Client: How does an antibody grip a site where greasy side chains and exposed strand backbone lie among charged and polar groups? The target is a DUF2948 domain-containing protein from Candidatus Pelagibacterales.

Target sequence: MKLNAIDTEELKIIATVLQDGLIEVNDVKYLPSIRTFVVMITRFMWEEKIVNKTNYRTKAVLVFEDVLAAHARNIDQMDKAKVLELLTFNFYYNKSKNIEIELLFNNDATIKLETEVVQAKLEDQGEPWTVDEINKNNDT

Starting antibody Fv: VH: QVQLVQSGGGVVQPGRSLKLSCLASGYNITDDLMNWVKQRPGRGLEWIGRINPDTGKKHYNQDFKDRFTISRDKSKNTLYLQMNSLRPEDTAVYYCARLVGTAFADWGQGTLVTVSS VL: DIQMTQSPSTLSASVGDRVTITCKASENFIDGLSWYQQKPGKAPKLLIYGATNLQTGVPSRFSGSGSGTDFTLTISSLQPDDFATYYCGQLAALPVTFGQGTKVEVK

The two are predicted to dock like this:
């Protein structure tokens, strides 16, 4: 799967595809020099479950461009192997007319990005694998 | 080898203008965000602003946005700081700095600006 | 704005001492914490980037730790060349902000 988002409606589609995605803290990177935020996600393949009743996960890379700031809340960034479960995105414009994009995780963990525009890309990496329904229980 | 060589400082009277230069060598300045940092004598570091030298897009510390302008000349591989309506509190060393990854990896040698009558 | 507060402001130490400098941010941020050394009349020099990564050419007695809001620079055995002023800085959010500095002096 390869998705691009240049507005908030398309970004909602990416959020839906990434629901219950698993992220290791070590796989979250912000590069101010190129204004790029990158995260590797183990996404649940909802499209396969809906069509084929099959539980697959795959690695995907999520990239946000034009990122001016990257904040975290309730995330211990020293715990590199900690797994966060992505719930959804929130979006709003701040008083500078920039976009605040919030990645909401389980246990009130949040990553907040300030961007100049919506420019995001999601791309699957490698081969999917079968999983049990363990991803429904809030643990890795 | 990356080098940032600064020039353009000096002693000026209050209310006057000054343009500082930062010549980059060993890389193309359009590859990285370039920054200006102020340090008053005996004081800490204060970020002035940055420019994307490829696009010309700028961001400023609010304290400086009214009187200071960052610019560049791509063909000369040079970063500039235009300083207007200078005040005694602008007396400082001014550094240019290259943002690489998550940090200021390369700094110019600094340029002293003295604002006094 | 993210405010960076260093402690202590001044530290007296002898060669061979273990030196610890702390930096506290007013807000949690992702990446972009760096440590700099500055000697009188010289430009700052990058020591640590990404909170924990040693810059090339920096002696291994320097190390960084911490994340989010609480960061530490450690010099495991102070050397004569290490008497200087140290700054933390965050580049994760605009405006870029620095701690007020920690001067490490000869006891």
């Amino acid at each position: 799967m390869k998705l691009n988002a240049i507005d908030t409606e398309e970004l909602k589609i990416i959020a839906t595809v990434l629901q219950d995605g698993l992220i290791e803290v070590n796989d979250v990177k912000y590069l101010p020099s190129i204004r790029t935020f990158v995260v590797m996600i183990t996404r649940f393949m909802w499209e396969e479950k809906i069509v084929n009743k099959t539980n697959y996960r795959t690695k995907a890379v999520l990239v946000f461009e034009d990122v001016l700031a990257a904040h975290a809340r309730n995330i211990d960034q020293m715990d590199k192997a900690k797994v966060l479960e992505l719930l959804t995105f929130n979006f709003y414009y701040n008083k500078s007319k920039n976009i605040e994009i919030e990645l909401l995780f389980n246990n009130d963990a949040t990553i907040k990005l300030e961007t100049e525009v919506v420019q995001a890309k999601l791309e699957d990496q490698g081969e999917p694998w079968t999983v049990d329904e363990i991803n429904k229980n809030n643990d890795t | 080898q990356v080098q940032l060589v600064q020039s353009g400082g000096g002693v000026v009277q209050p209310g006057r203008s000054l343009k500082l230069s930062c010549l980059a060598s060993g890389y193309n300045i359009t590859d990285d965000l370039m920054n200006w940092v102020k340090q008053r004598p005996g004081r800490g570091l204060e970020w002035i602003g940055r420019i994307n030298p490829d696009t010309g897009k700028k961001h400023y510390n609010q304290d400086f946005k009214d009187r200071f302008t960052i610019s560049r000349d791509k063909s000369k591989n040079t970063l500039y700081l235009q300083m207007n309506s200078l005040r005694p509190e602008d007396t400082a060393v001014y550094y240019c700095a290259r943002l690489v990854g998550t940090a200021f990896a390369d700094w110019g040698q600094g340029t002293l600006v003295t604002v006094s009558s | 704005d993210i405010q960076m507060t260093q402690s202590p402001s001044t530290l007296s130490a002898s060669v061979g001492d273990r030196v610890t400098i702390t930096c506290k941010a007013s807000e949690n941020f992702i990446d972009g914490l760096s440590w700099y050394q500055q000697k009188p009349g010289k430009a700052p020099k990058l020591l640590i980037y990404g909170a924990t990564n040693l810059q090339t050419g920096v002696p291994s007695r320097f190390s960084g730790s911490g994340s989010g809001t609480d960061f530490t620079l450690t010099i495991s055995s102070l050397q004569p060349d290490d008497f200087a002023t140290y700054y933390c800085g965050q580049l994760a959010a605009l405006p870029v902000t620095f701690g007020q500095g920690t001067k490490v002096e000869v006891k």

Consultant: It has to cover the nonpolar surface while giving partners to any polar groups it takes out of water. Every structure and binding effect here comes from computed models of the complex, not from measurement. Numbering is sequential along each chain, with no antibody scheme.

Client: What happens with heavy Gly101 to Arg in CDR-H3, plus light Phe29 to Tyr in CDR-L1?

Consultant: The starting design has no reliable placement on the target, so its residues have no known contacts. This variant ranks lower and is also unplaced, which leaves the cause open.

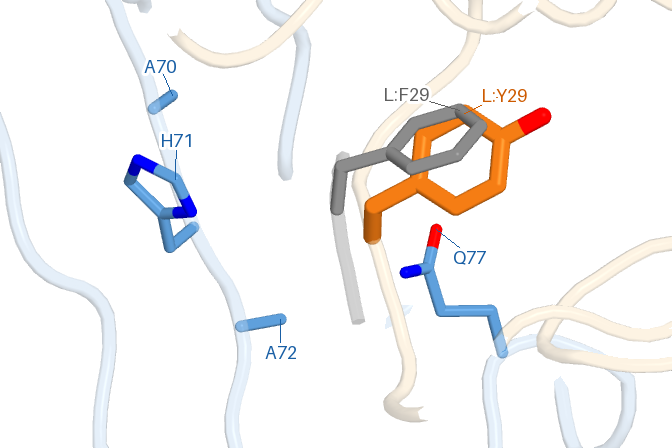
Light Phe29 to Tyr near target Ala70, His71, Ala72 and Gln77, with the old side chain gray, the new one orange and target residues blue. The close-ups each come from a single predicted structure, whose polar contacts are dashed; the text follows the consensus of the predictions, so the two can differ.

Client: And heavy Gly101 to Asn, with light Ala92 to Ser in CDR-L3?

Consultant: Computed binding goes down. Both swaps add hydrogen-bonding groups, but no dependable pose emerges.

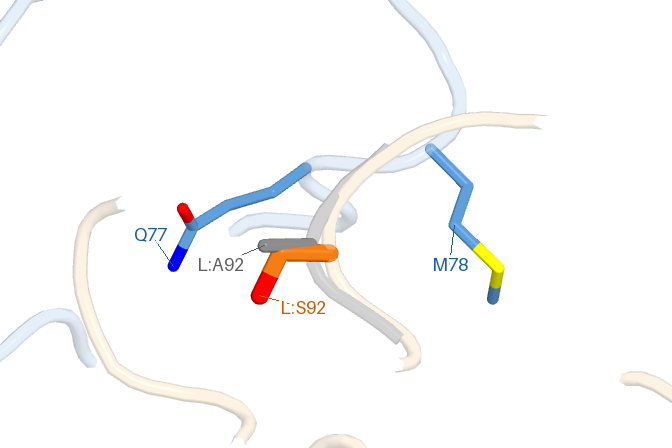
Light Ala92 to Ser near target Gln77 and Met78, with the old binder overlaid on the new pose.

Client: What about light Glu27 to Asn and light Ile30 to Asp, both in CDR-L1?

Consultant: The predicted effect is negative. The pair moves a negative charge along the loop and removes a hydrophobic side chain, but the docking is too uncertain to show which matters.

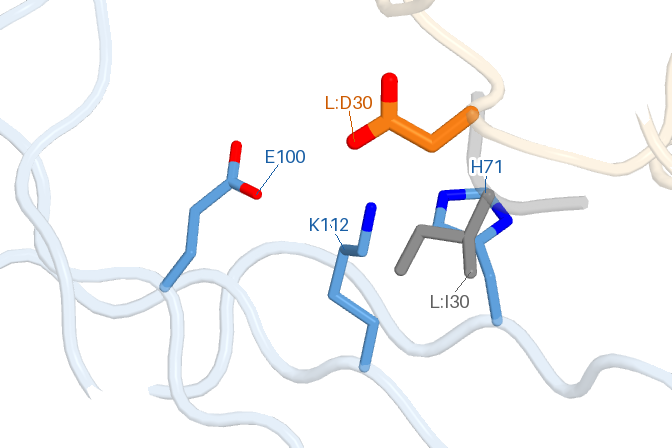
Light Ile30 to Asp near target His71, Glu100 and Lys112, with the old binder overlaid on the new pose.

Client: Heavy Leu33 to Phe in CDR-H1, with heavy Leu99 to Arg in CDR-H3?

Consultant: That underperforms in silico. Trading the leucines for a ring and a positive charge leaves the complex unresolved.

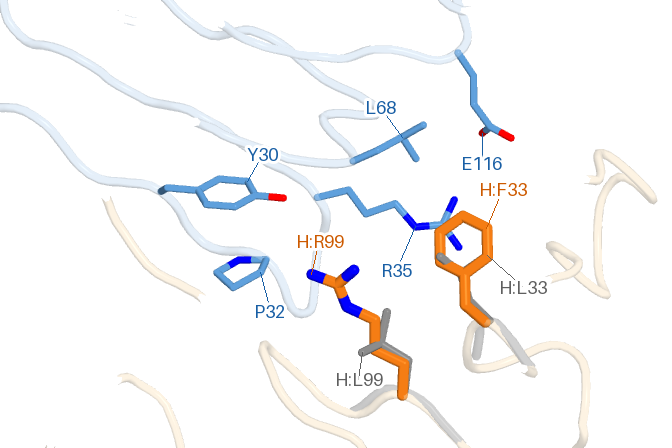
Heavy Leu33 to Phe and Leu99 to Arg, overlaid near target Tyr30, Pro32, Arg35, Leu68 and Glu116.

Client: How about heavy Leu33 to Val with light Ile30 to Leu?

Consultant: It ranks lower, again without a trustworthy pose. Both positions stay hydrophobic, so size or branching may matter at one of them.

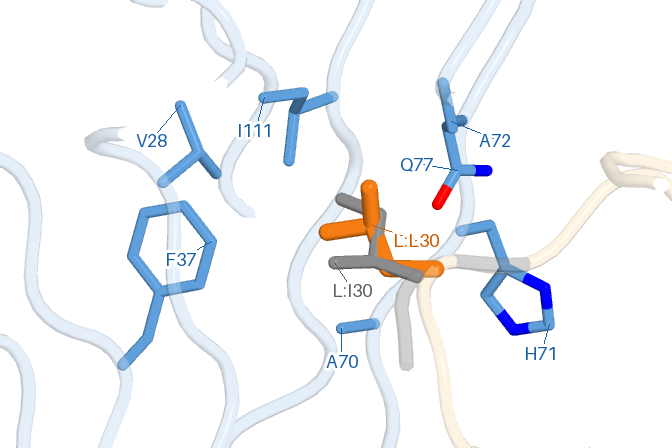
Light Ile30 to Leu near target Val28, Phe37, Ala70 and Ile111.

Client: Heavy Gly101 to Tyr, with light Ala93 to Asn in CDR-L3?

Consultant: The pair is predicted to be damaging. No reliable contacts explain it, and neither swap can be blamed alone.

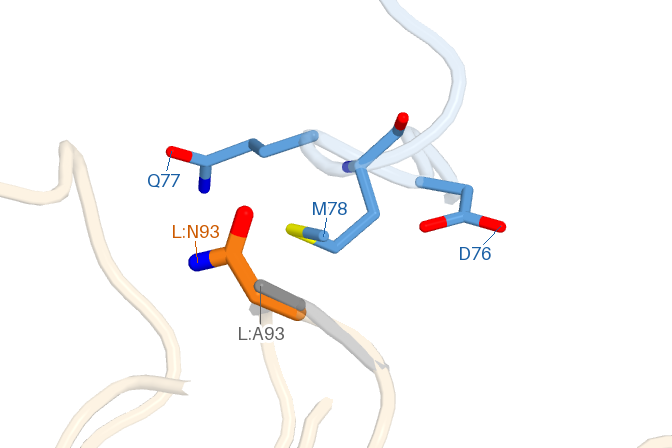
Light Ala93 to Asn, overlaid near target Asp76, Gln77 and Met78.

Client: What do light Asn28 to Asp in CDR-L1 and light Leu91 to Trp in CDR-L3 do?

Consultant: Computed binding drops. With the added charge and bulk, the antibody still has no clear position.

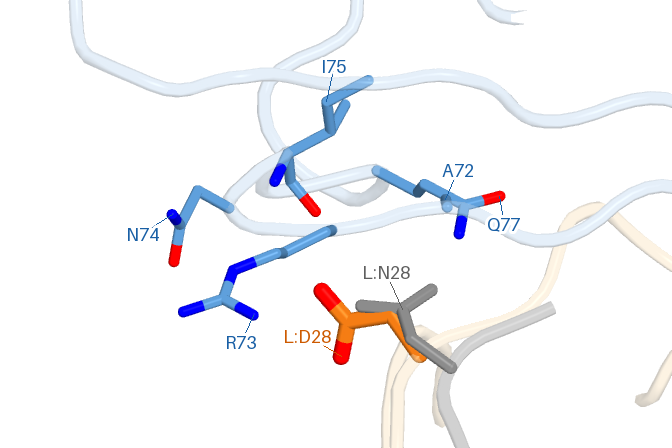
Light Asn28 to Asp near target Ala72, Arg73, Asn74, Ile75 and Gln77.

Client: Heavy Leu33 to Gln, with light Asp31 to Arg in CDR-L1?

Consultant: This variant underperforms the start in silico. It makes one position polar and reverses the charge at the other, with no settled interface to interpret.

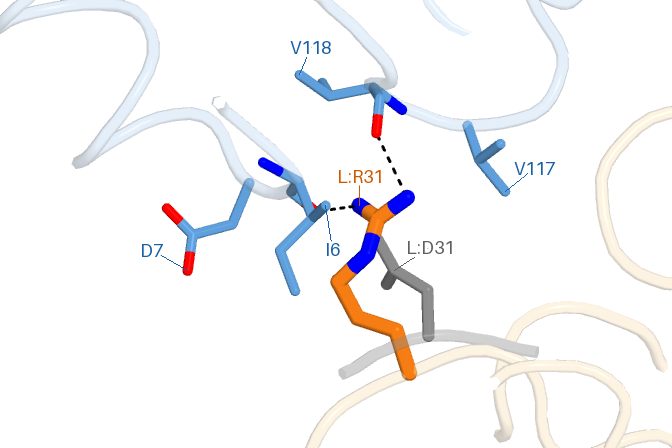
Light Asp31 to Arg, overlaid near target Ile6, Asp7, Val117 and Val118.

Client: And heavy Leu99 to Asp alone?

Consultant: Its predicted effect is negative, and the placement stays uncertain. Variants with either charge here have now ranked lower, which suggests a nonpolar preference, though only this one isolates the position.

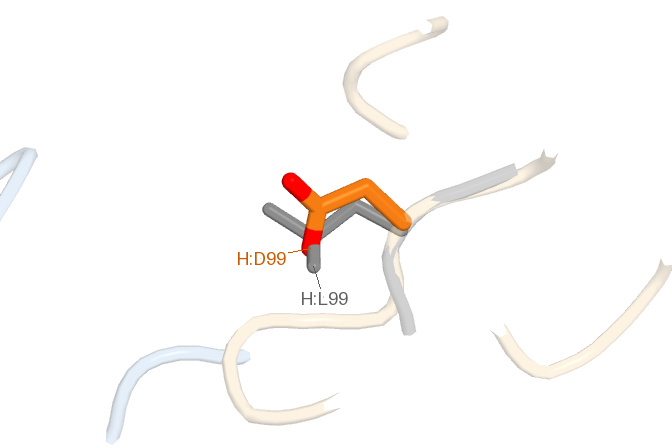
Heavy Leu99 to Asp in overlay, with no target residue close enough to draw.

Client: Light Ile30 to Gln alone?

Consultant: It ranks lower, with no firm pose. Since the Asp and Leu variants also fell behind, I infer that isoleucine's shape may count along with its greasiness, although those two carried other swaps.

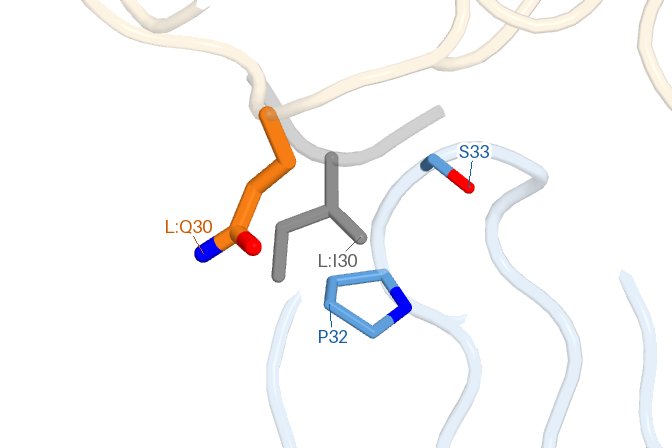
Light Ile30 to Gln, overlaid near target Pro32 and Ser33.

Client: Light Asp31 to Asn alone?

Consultant: The aspartate has no known partner. Computed binding goes up, and this variant becomes the working design. The complex now has a credible pose, in which the backbone of light Asn31 hydrogen-bonds to target Gln77. Asn keeps roughly the shape of Asp without the charge, so it probably costs less to bury. The earlier Arg variant also removed the acid, but brought a long cation and a second swap.

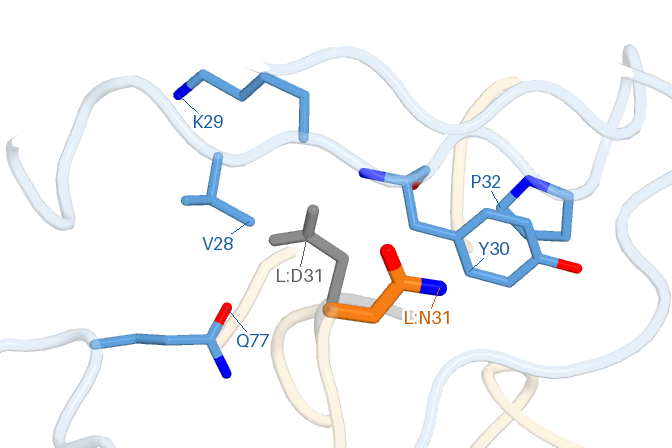
Light Asp31 to Asn near target Val28, Lys29, Tyr30, Pro32 and Gln77.

Client: On that background, what about heavy Asn52 to Asp in CDR-H2 and heavy Phe104 to Leu in CDR-H3?

Consultant: Neither old residue touches the target consistently. The pair is predicted to be advantageous, and both swaps carry forward. Heavy Asp52 forms a salt bridge with target Arg35, while heavy Leu104 makes no lasting contact. Elsewhere, light Asn28 loses a hydrogen bond to the backbone of target Ile75. The charge pairing is the likeliest reason for the gain, but an indirect effect of the leucine remains possible.

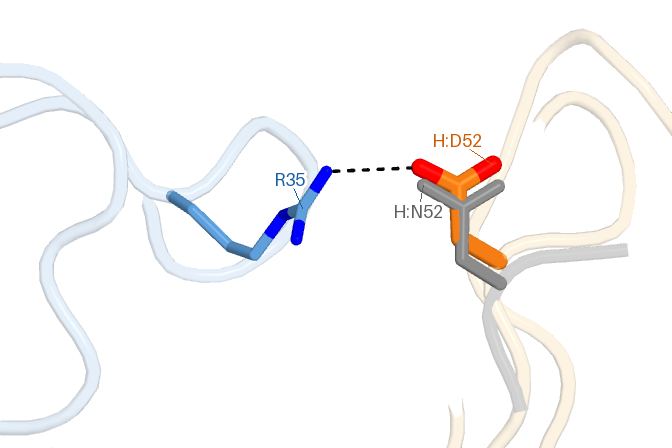
Heavy Asn52 to Asp near target Arg35.

Client: What does light Asn28 to Pro do?

Consultant: The asparagine rests against target Ala72, pairs with it backbone to backbone, and hydrogen-bonds to the backbone of target Arg73. The variant ranks lower than the working design, and its pose becomes unreliable. Proline has no backbone NH or side-chain amide and restricts the loop's shape, so it plausibly disrupts that pairing.

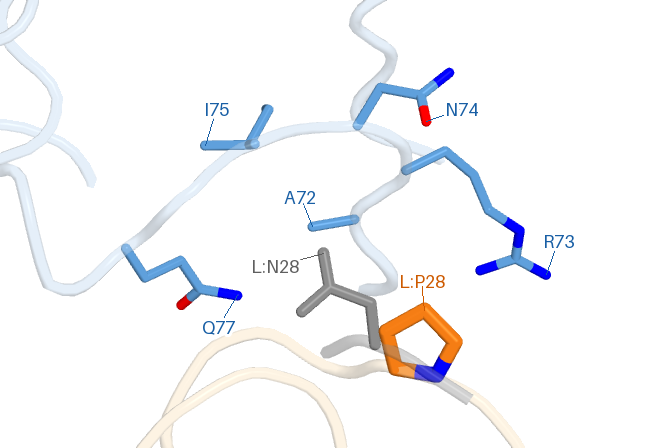
Light Asn28 to Pro near target Ala72, Arg73, Asn74, Ile75 and Gln77.

Client: And heavy Asp52 to Asn, with light Phe29 to Met?

Consultant: The aspartate holds the salt bridge to target Arg35, and the phenylalanine's backbone hydrogen-bonds to target Gln77. Computed binding goes down sharply, and no dependable placement remains. Losing the bridge probably contributes. However, an earlier working design docked with heavy Asn52, so the missing ring may matter too, perhaps as a support for CDR-L1.

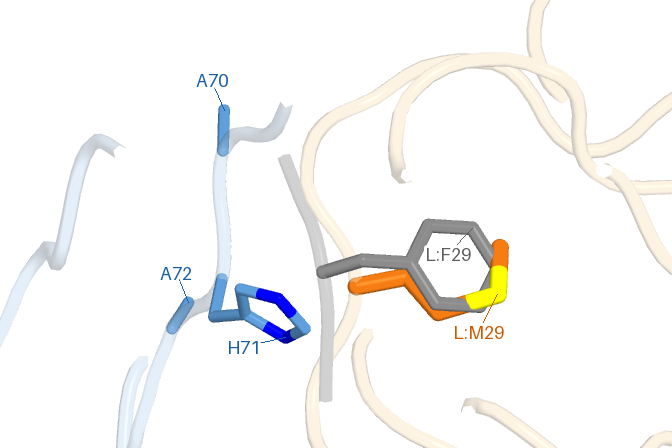
Light Phe29 to Met near target Ala70, His71 and Ala72, with the variant overlaid on the earlier design's pose.

Client: What about heavy Gly101 to Asp, with light Gly32 to Ala in CDR-L1?

Consultant: Heavy Gly101 hydrogen-bonds through its backbone to target Ser33, and light Gly32 has no stable contact. This variant outperforms the working design in silico by a wide margin and replaces it. Heavy Asp101 keeps the same backbone bonds, while light Ala32 now sits against target Pro32. Light Asn28 gains a hydrogen bond to target Gln77 as light Asn31 loses its own. Light Ile30 also loses contact with target Ile111, and light Ser67 its hydrogen bond to target Asp76.

The new methyl group may fill a small gap beside the proline ring, and replacing glycines may steady both loops. The swaps come together, so neither gets sole credit.

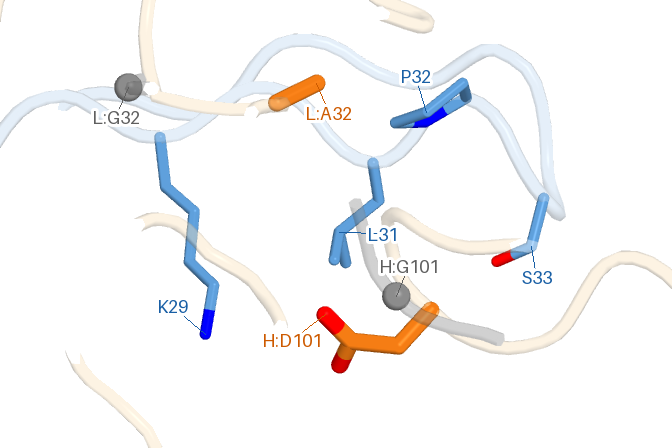
Heavy Gly101 to Asp and light Gly32 to Ala near target Lys29, Leu31, Pro32 and Ser33.

Client: And light Ala32 to Arg?

Consultant: The alanine lies against target Pro32. This swap is predicted to be severely damaging, and the antibody no longer docks convincingly. A space that accepts glycine or alanine probably cannot hold a long, charged side chain.

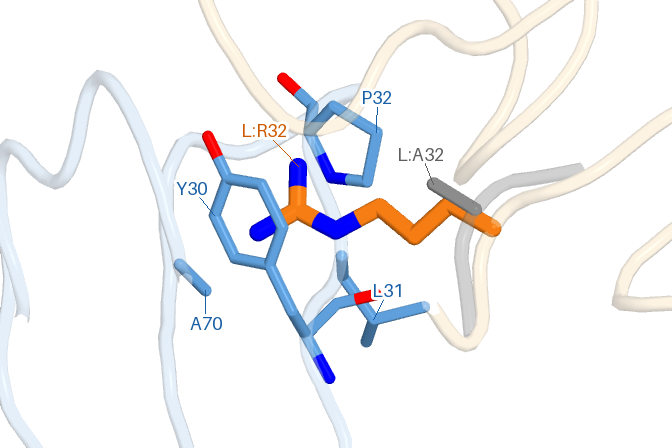
Light Ala32 to Arg near target Tyr30, Leu31, Pro32 and Ala70, with the variant overlaid on the earlier design's pose.

Client: Which design comes out best overall?

Consultant: The one combining heavy Asn52 to Asp, Gly101 to Asp and Phe104 to Leu with light Asp31 to Asn and Gly32 to Ala. It ranks far higher than the start, and its interface is modelled with confidence.

Its sequence: VH: QVQLVQSGGGVVQPGRSLKLSCLASGYNITDDLMNWVKQRPGRGLEWIGRIDPDTGKKHYNQDFKDRFTISRDKSKNTLYLQMNSLRPEDTAVYYCARLVDTALADWGQGTLVTVSS VL: DIQMTQSPSTLSASVGDRVTITCKASENFINALSWYQQKPGKAPKLLIYGATNLQTGVPSRFSGSGSGTDFTLTISSLQPDDFATYYCGQLAALPVTFGQGTKVEVK

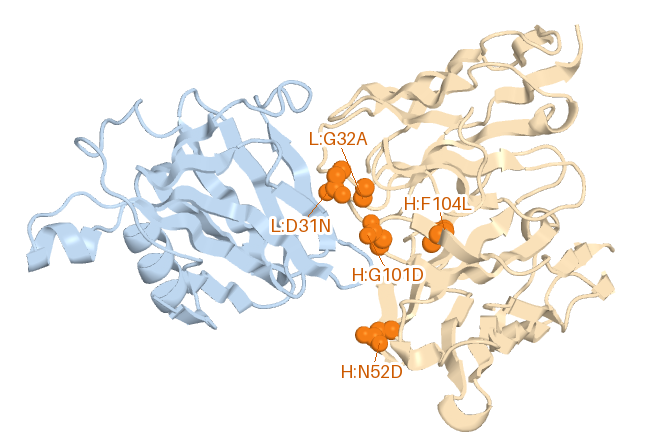
The whole final complex, with the target pale blue, the binder pale orange and side chains that differ from the start as orange spheres.

Client: So what does this target want from a binder?

Consultant: The predictions favor light-chain loops that pair with the target's backbone: light Asn28 with target Ala72, and light Ile30 and Ala92 with target Ala70. They favor a branched hydrophobe at light 30, where isoleucine covers target Val28, Tyr30, Phe37 and Ala70. A neutral amide suits light 31, bonding to the backbone of target Tyr30, and a small nonpolar side chain suits light 32, joining light Leu91 and heavy Thr102 around target Pro32.

On the heavy chain, the models favor complementary charges, with heavy Asp52 facing target Arg35 and heavy Lys57 facing target Glu116, which heavy His59 also hydrogen-bonds. Heavy Leu33, heavy Leu99 and the backbone of heavy 101 meet target Ser33. Heavy Arg50 puts a like charge near target Arg35, though no variant tests its cost.

The single swaps argue against proline at light 28, glutamine at light 30, arginine at light 32, and aspartate at light 31 or heavy 99. Overall, the predictions favor compact, uncharged side chains where the light chain fits closely, and opposite charges where the target offers a partner.